User: A tryptophan on a helix sits at the heart of this site on a DUF982 domain-containing protein from Chelativorans, and the binder is an antibody Fv.

Target: MKEKRWSEKVSVQGEGDIIFDIVSVRQAAEFLILHWPEAHSGSWKHVHAQTACLDVLEGKRDAEDARRAFLEAAEEAGILSS

Starting design: VH: EVQLVESGGGLVQPKGSLKLSCAASGFTFSLLQMNWVRQAPGKGLEWVARIGTKARNYVTYYADSVKDRFTISRDDSQSMLYLQMNNLKTEDTAMYYCVRFDLMYWGQGTSVTVSS VL: DIQMTQSPASLSASVGETVTITCRASGNNKNNVAWFQQKQGKSPQLLVYNADYLMDGVPSRFSGSGSGTQYSLKINSLQPEDFGSYYCQHLSVSSATFGGGTKLEIK

A model of the two together, with the target as the first chain:
């Protein structure tokens, strides 16, 4: 799976208060699938971020669109780290 | 282009069984969860089941109306989604739609009629 | 599971009118509401997600609103192609629940 890097990192809090610096669509897709907080999983923003990342990896969408979708989902889930 | 094509519907007697199939193309099937949704004639939409990806250990969810009678499954190597329907009831008569996780793409549906 | 009570069940309106369809959730669903349009003989199509996010290609005369337990789909200046059935829907990790539907007919 290609990296598809985006312009600015997005830092998010994972399990055990570990901070992940997400710099690519591939990393974002993995985090959305494997590391998303269960209490906030399955919302429309979470679902949309996953499909936006998939579209980018398939060459159908710009990486910055997926970054924006990821940010919105992460904000809703309360996991953004400044 | 994303396509979802259902098949396997037909006429079946009560307490019978039927297996529905959905062929997916135009996206990376293995990376997305999938749903079945049904619509009885002249009625509204009813969600039936969802199956997760390999990364989520293929976790499944069912509507109460079909729990323990229906089994959702997938074959990622062939990009296929399935619905095994057992102990069918007349209330299961409906058009069955294969639906992508984001509910944005729907198949054309396959018709199931459960009648004596 | 959250149940969705949709109203009205049917609605008659003329081209150019504005209509509002409502959906009440049995509990706070955190704006996890979507709206679908289904034309006769066709599969449903997603119009609005997350209560008020309009899908690309959907005319701006459609808008969603609401929070908590009350959600609405508004269609301004009805066009002939807008007649059909509309469904609200709640999405969660473990389920997807549809409202009973609203049949929008031409007066």
């Amino acid at each position: 799976m290609k990296e598809k890097r985006w312009s600015e990192k997005v830092s998010v809090q994972g399990e055990g208060d570990i901070i992940f610096d997400i710099v690519s669509v591939r990393q974002a897709a993995e985090f959305l699938i494997l590391h998303w907080p269960e209490a906030h999983s399955g919302s429309w923003k979470h679902v949309h971020a996953q499909t936006a990342c998939l579209d980018v990896l398939e060459g159908k969408r710009d990486a910055e669109d997926a970054r924006r979708a990821f940010l919105e989902a992460a904000e809703e889930a309360g996991i953004l780290s400044s | 282009e994303v396509q979802l094509v259902e098949s396997g519907g037909g006429l079946v007697q009560p307490k019978g069984s039927l297996k529905l199939s959905c062929a997916a193309s135009g996206f990376t099937f293995s990376l997305l969860q999938m749903n079945w949704v049904r619509q009885a004639p002249g009625k509204g939409l009813e969600w039936v089941a969802r199956i997760g990806t390999k990364a989520r250990n293929y976790v499944t969810y069912y509507a109460d109306s079909v729990k323990d009678r229906f089994t959702i499954s997938r074959d990622d190597s062939q990009s296929m989604l399935y619905l095994q329907m057992n102990n069918l009831k007349t209330e299961d008569t409906a058009m069955y739609y294969c639906v992508r996780f984001d509910l944005m793409y729907w198949g054309q549906g396959t018709s199931v009629t459960v009648s004596s | 599971d959250i149940q969705m009570t949709q109203s009205p069940a049917s609605l008659s309106a003329s081209v150019g009118e504005t209509v509002t369809i409502t959906c009440r959730a049995s509990g706070n669903n955190k704006n996890n509401v979507a709206w679908f349009q289904q034309k006769q003989g066709k599969s449903p199509q997603l119009l609005v997600y997350n209560a008020d996010y309009l899908m690309d290609g959907v005319p701006s005369r459609f808008s969603g609103s609401g929070s908590g337990t009350q959600y609405s789909l508004k269609i301004n200046s009805l066009q002939p192609e807008d007649f059909g059935s509309y469904y609200c829907q709640h999405l969660s990790v473990s389920s997807a629940t549809f409202g009973g539907g609203t049949k929008l007919e031409i007066k």

How does the antibody meet that tryptophan?

Expert: All structures and outcomes here are computed predictions, not laboratory measurements. Numbering runs sequentially along each chain; H: and L: mark the heavy and light chains, and target residues have no prefix.

The tryptophan, W44, nestles among L:A34, L:L46, L:Y49, L:N50, L:L91 and H:L103, while L:N32 hydrogen-bonds to its backbone. The heavy chain covers V47, Q50, T51 and L54 and hydrogen-bonds to E58 and K60. Each step is made on the reference, the best design so far, and compared with it.

User: What does L:V33W+L:L91F do?

Expert: Predicted affinity falls sharply. In the reference, L:L91 in CDR-L3 rests against W44 and V47, while L:V33 in CDR-L1 only grazes W44. The variant has no reliable pose. Larger rings may crowd the tryptophan, but neither replacement can be blamed separately.

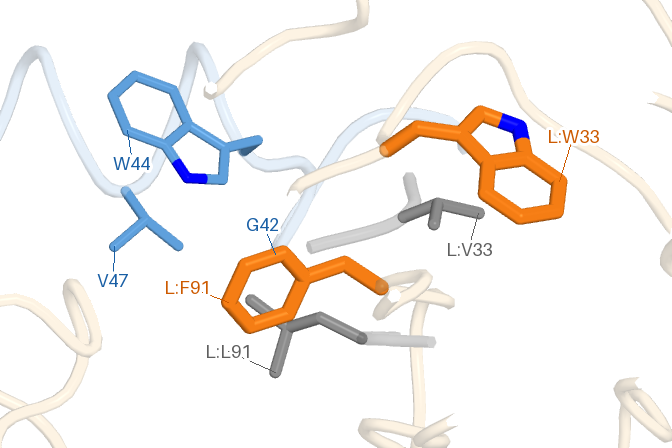
L:L91F and L:V33W near G42, W44 and V47, with old side chains gray, new ones orange and target residues blue. Each close-up shows one of several predicted models, with close polar atoms joined by dashes; a bond that most other predictions lack is treated as absent in the text.

User: And L:Y49F+L:V93L?

Expert: It ranks about level, so the reference stays. Phenylalanine at framework position L:49 meets W44 and H48 as tyrosine does, and leucine at L:93 in CDR-L3 keeps valine's contact with S41. Similar side chains seem to be doing the same jobs.

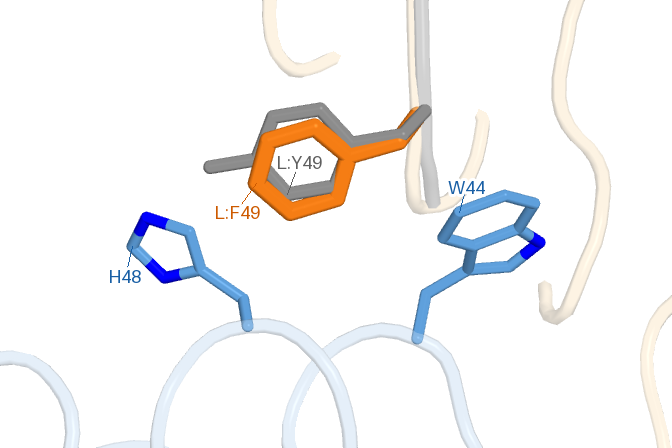
L:Y49F beside the target's W44 and H48.

User: What about L:L91V alone?

Expert: It scores far below the reference. Leucine lies against W44 and V47, whereas with valine the complex cannot be placed with confidence. The shorter side chain probably leaves a gap beside W44, so being hydrophobic is not enough.

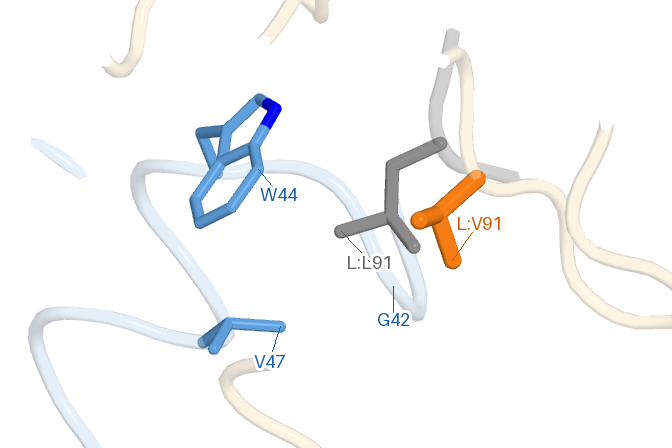
L:L91V with the target's G42, W44 and V47.

User: How does L:Y49V+L:L91H fare?

Expert: It ranks far worse. Both original residues line the W44 pocket, and L:Y49 also touches H48. No dependable pose emerges, but removing a broad ring and introducing a polar one could each disturb that lining.

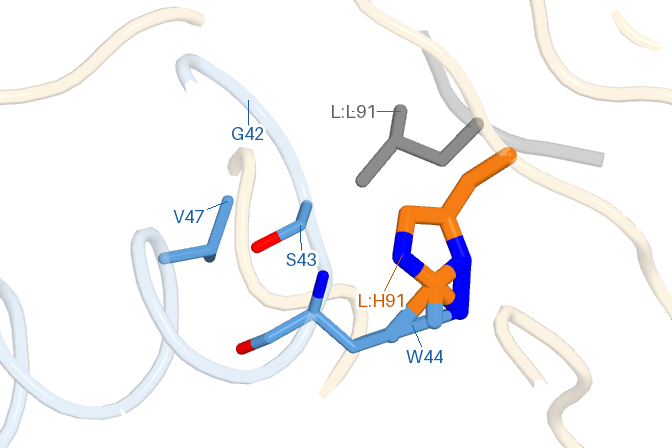
L:L91H with the target's G42, S43, W44 and V47.

User: What happens with L:N32M?

Expert: There is a large fall in predicted affinity. L:N32 in CDR-L1 sits against S43 and hydrogen-bonds to the W44 backbone. Methionine is longer and lacks the amide, which plausibly explains the loss, though its own contacts are uncertain.

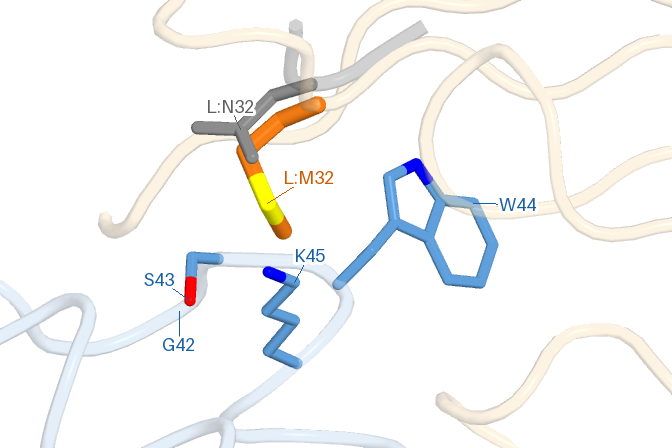
L:N32M laid onto the earlier design's pose, near the target's G42, S43, W44 and K45.

User: And H:F101H+L:N32S?

Expert: This pair scores far below the reference and yields no trustworthy pose. H:F101 in CDR-H3 originally covers V47 and Q50. Histidine offers a less hydrophobic surface, and serine may be too short for asparagine's bond to W44. Either could be responsible.

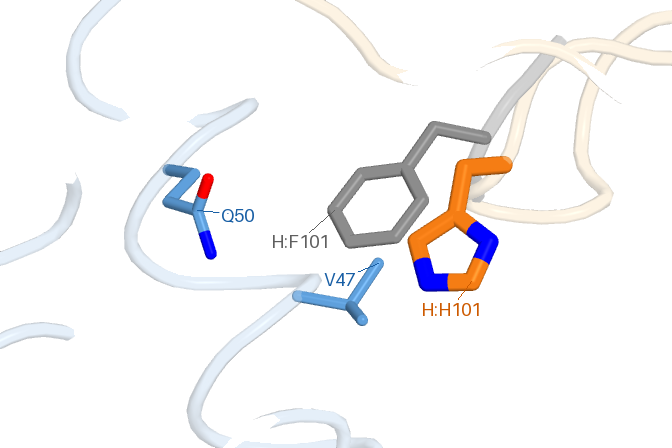
H:F101H laid onto the earlier design's pose, beside the target's V47 and Q50.

User: What comes of H:R56Q+L:S92R?

Expert: It ranks far worse. H:R56 in CDR-H2 only brushes I33, as L:S92 in CDR-L3 does G42, yet the variant has no settled binding mode. Such faint contacts do not explain so large a drop.

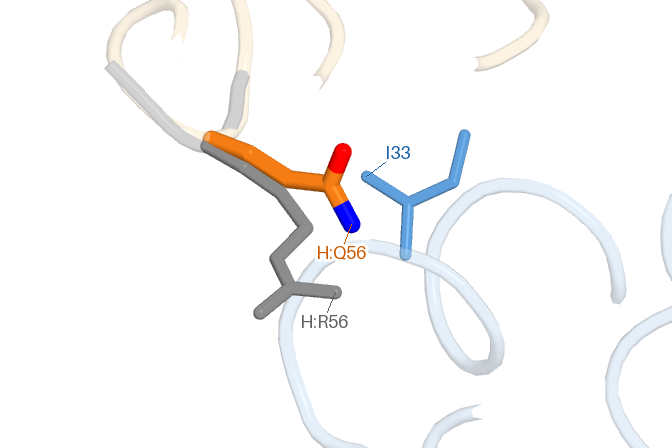
H:R56Q near the target's I33.

User: How about L:L91W?

Expert: Predicted affinity falls steeply. Leucine's fit against W44 and V47 gives way to an uncertain pose. Tryptophan is probably too bulky; taken with valine, this suggests a space with narrow size limits.

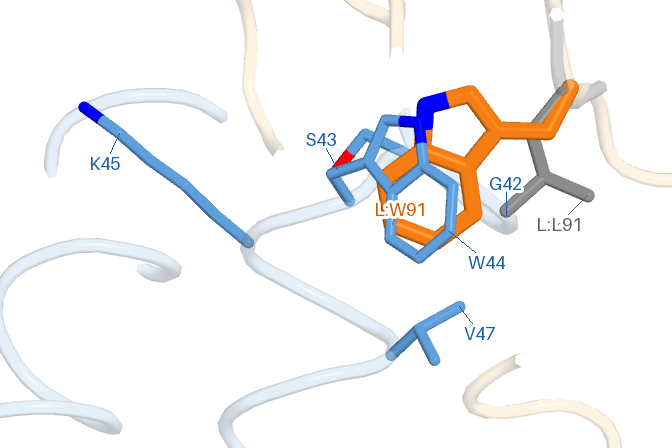
L:L91W laid onto the earlier design's pose, with the target's G42, S43, W44, K45 and V47.

User: What does H:R100T+H:L103M give?

Expert: A design that ranks far worse, leaving the starting sequence as the reference. Within CDR-H3, H:R100 skims T51 and H:L103 presses on W44. The new contacts cannot be read reliably; the pocket wall or the loop's shape may be disturbed.

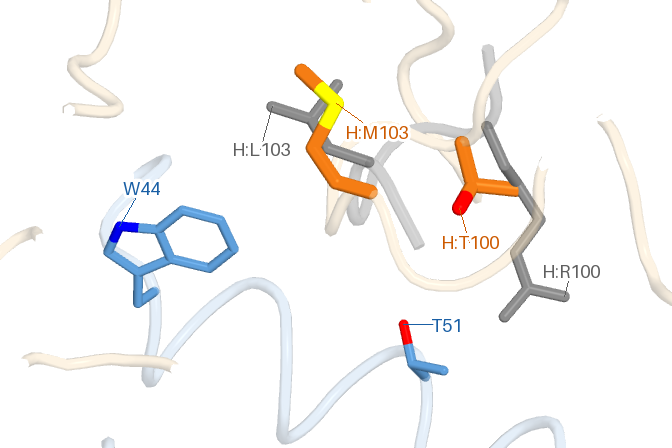
H:L103M and H:R100T with the target's W44 and T51.

User: And H:R56K+L:V93Q?

Expert: Predicted affinity rises sharply, and this becomes the reference. Lysine at H:56 grazes I33 much as arginine does. Glutamine at L:93 keeps the S41 contact and adds a hydrogen bond to the G42 backbone, which neither a valine nor a leucine side chain can make. That bond is a plausible source of the gain, although this step does not separate the two replacements.

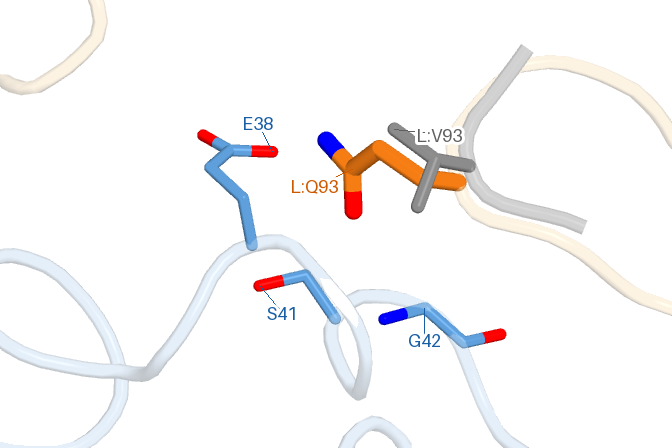
L:V93Q near the target's E38, S41 and G42.

User: What is the effect of H:L32R?

Expert: It scores far above the reference and is carried forward. Leucine at this CDR-H1 position touches T51 and L54. Arginine gives up T51, still lies along L54, and forms salt bridges with D55 and E58. Nearby, H:D102 gains a hydrogen bond to T51. Arginine's hydrocarbon stem and positive tip appear well matched to a helix face with a leucine beside acidic residues.

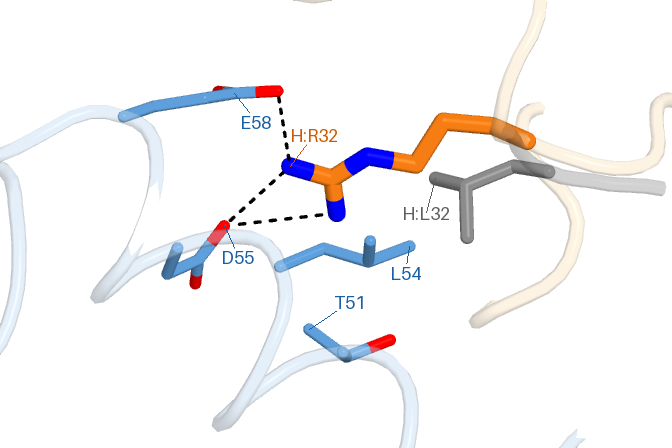
H:L32R with the target's T51, L54, D55 and E58.

User: How does H:A55S+L:Y49A compare?

Expert: It ranks worse and is dropped. Alanine and serine at H:55 in CDR-H2 both hardly reach I33 and L34. In the current reference, L:Y49 touches W44 and H48 and also hydrogen-bonds to H48; alanine retains only W44. L:Y53 loses its hold on K45 and E72 too. The missing ring is the likelier cause, though it is not isolated.

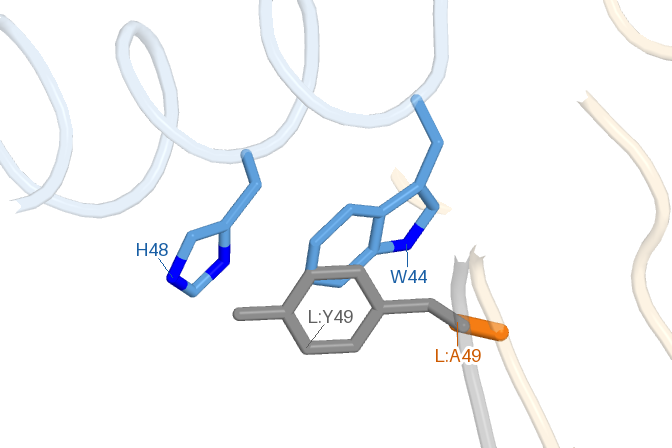
L:Y49A beside the target's W44 and H48.

User: What about H:L31V+H:D102Y?

Expert: Predicted affinity falls a long way, with no credible pose. In the reference, H:L31 in CDR-H1 leans on L54, and H:D102 in CDR-H3 touches and hydrogen-bonds to T51. Valine may fall short, or tyrosine may not fit where aspartate does.

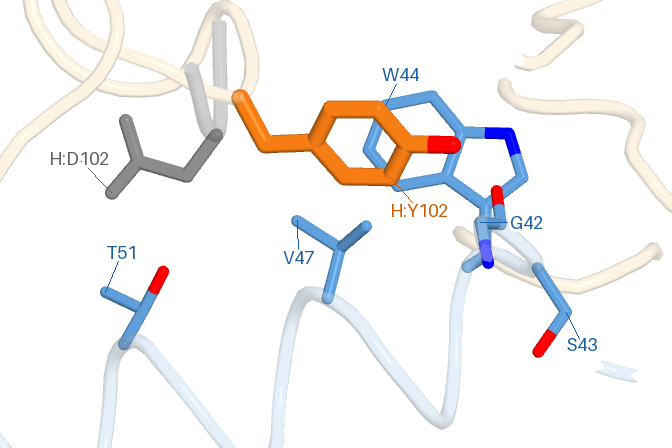
H:D102Y with the target's G42, S43, W44, V47 and T51.

User: And L:Y53D+L:Q89L?

Expert: The pair scores below the reference. L:Y53 in CDR-L2 lies against K45 and E72 and hydrogen-bonds to E72, whereas aspartate makes no lasting contact, perhaps being too short or repelled by E72. At L:89 in CDR-L3, leucine trades glutamine's hydrogen bond to W44 for nonpolar contact. L:L46 also loses W44, L:L91 loses V47, and the L:Y49 bond to H48 disappears. Either replacement might loosen the pocket.

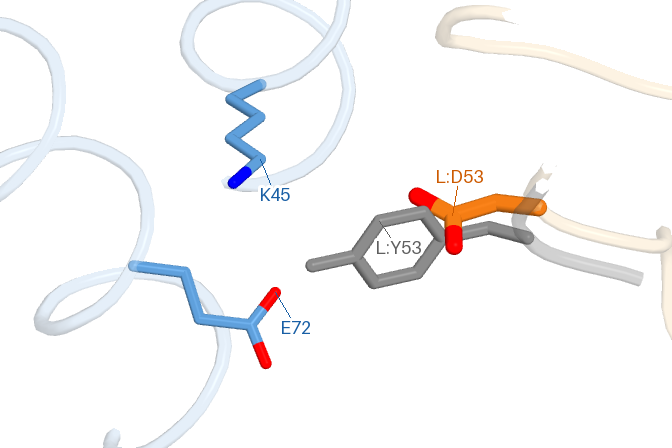
L:Y53D near the target's K45 and E72.

User: Where does H:D102N+L:L91Y land?

Expert: Far below the reference. The original residues hold T51, W44 and V47, but the variant cannot be positioned reliably. Tyrosine fits the pattern of rings faring poorly at L:91, although neutralizing H:D102 could contribute.

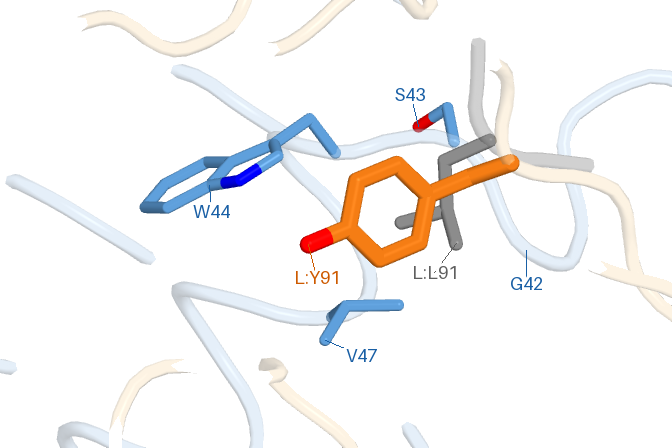
L:L91Y with the target's G42, S43, W44 and V47.

User: What does L:N29I+L:A96V do?

Expert: Predicted affinity rises, making this the new reference. Neither L:29 in CDR-L1 nor L:96 in CDR-L3 touches the target consistently, before or after. Elsewhere, H:K56 gains a hydrogen bond to the I33 backbone. An indirect effect on loop shape is possible, but contacts at the replaced positions do not explain the gain.

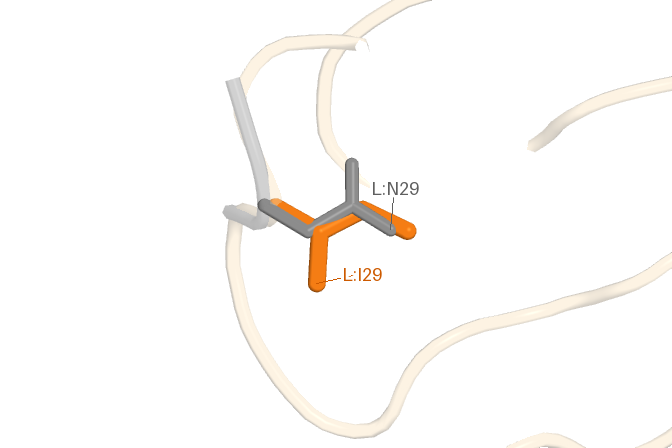
L:N29I, with no target residue close enough to be drawn.

User: And H:A55P+L:L91I?

Expert: The ranking is essentially unchanged, and the reference stands. Proline, like alanine, just skirts I33 and L34. Isoleucine keeps W44 but loses V47, while the H:K56 bond to I33 and the L:L46 contact with W44 also go. Isoleucine has leucine's volume, which may be why it is tolerated in this pairing.

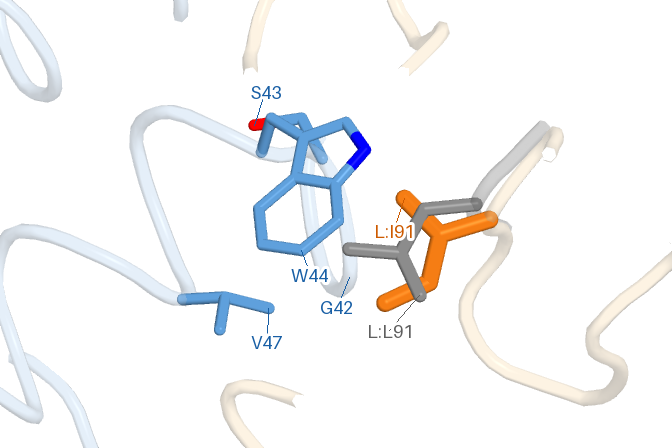
L:L91I with the target's G42, S43, W44 and V47.

User: Which design is best overall?

Expert: The one carrying H:L32R+H:R56K+L:N29I+L:V93Q+L:A96V. It ranks far better than the start, and its interface is predicted with confidence.

Final design: VH: EVQLVESGGGLVQPKGSLKLSCAASGFTFSLRQMNWVRQAPGKGLEWVARIGTKAKNYVTYYADSVKDRFTISRDDSQSMLYLQMNNLKTEDTAMYYCVRFDLMYWGQGTSVTVSS VL: DIQMTQSPASLSASVGETVTITCRASGNIKNNVAWFQQKQGKSPQLLVYNADYLMDGVPSRFSGSGSGTQYSLKINSLQPEDFGSYYCQHLSQSSVTFGGGTKLEIK

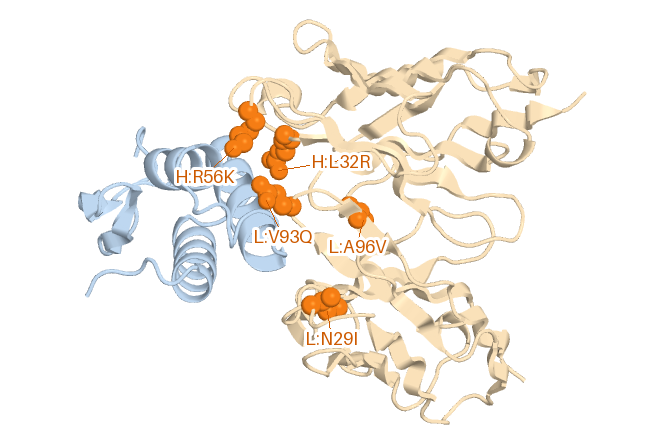
The whole final complex, with the target pale blue, the binder pale orange and side chains that differ from the start as orange spheres.

User: What does this target want from a binder?

Expert: The predictions favor a snug pocket around W44: leucine or a similarly sized aliphatic residue at L:91, an aromatic ring at L:49, and H:L103 alongside. They also favor keeping its hydrogen-bond partners, L:N32 and L:Q89, and L:Y53 across K45 and E72. Of these positions, only L:91 and L:32 are tested alone.

Along the helix, the clearest predicted gain is arginine at H:32, facing D55 and E58. In the final model H:R100 also pairs with D55, H:D102 bonds to T51, and hydrophobic H:F101 and H:L31 cover V47 and L54. At the edges, H:K56 with L:Q93 is favored as a pair, although the G42 bond is absent from the final model, and so is L:I29 with L:V96.

The predictions argue against shrinking L:91 or putting a ring there, and against losing the amide at L:32. From paired replacements only, they also discourage stripping the rings from L:49 or L:53 and altering H:100 through H:103.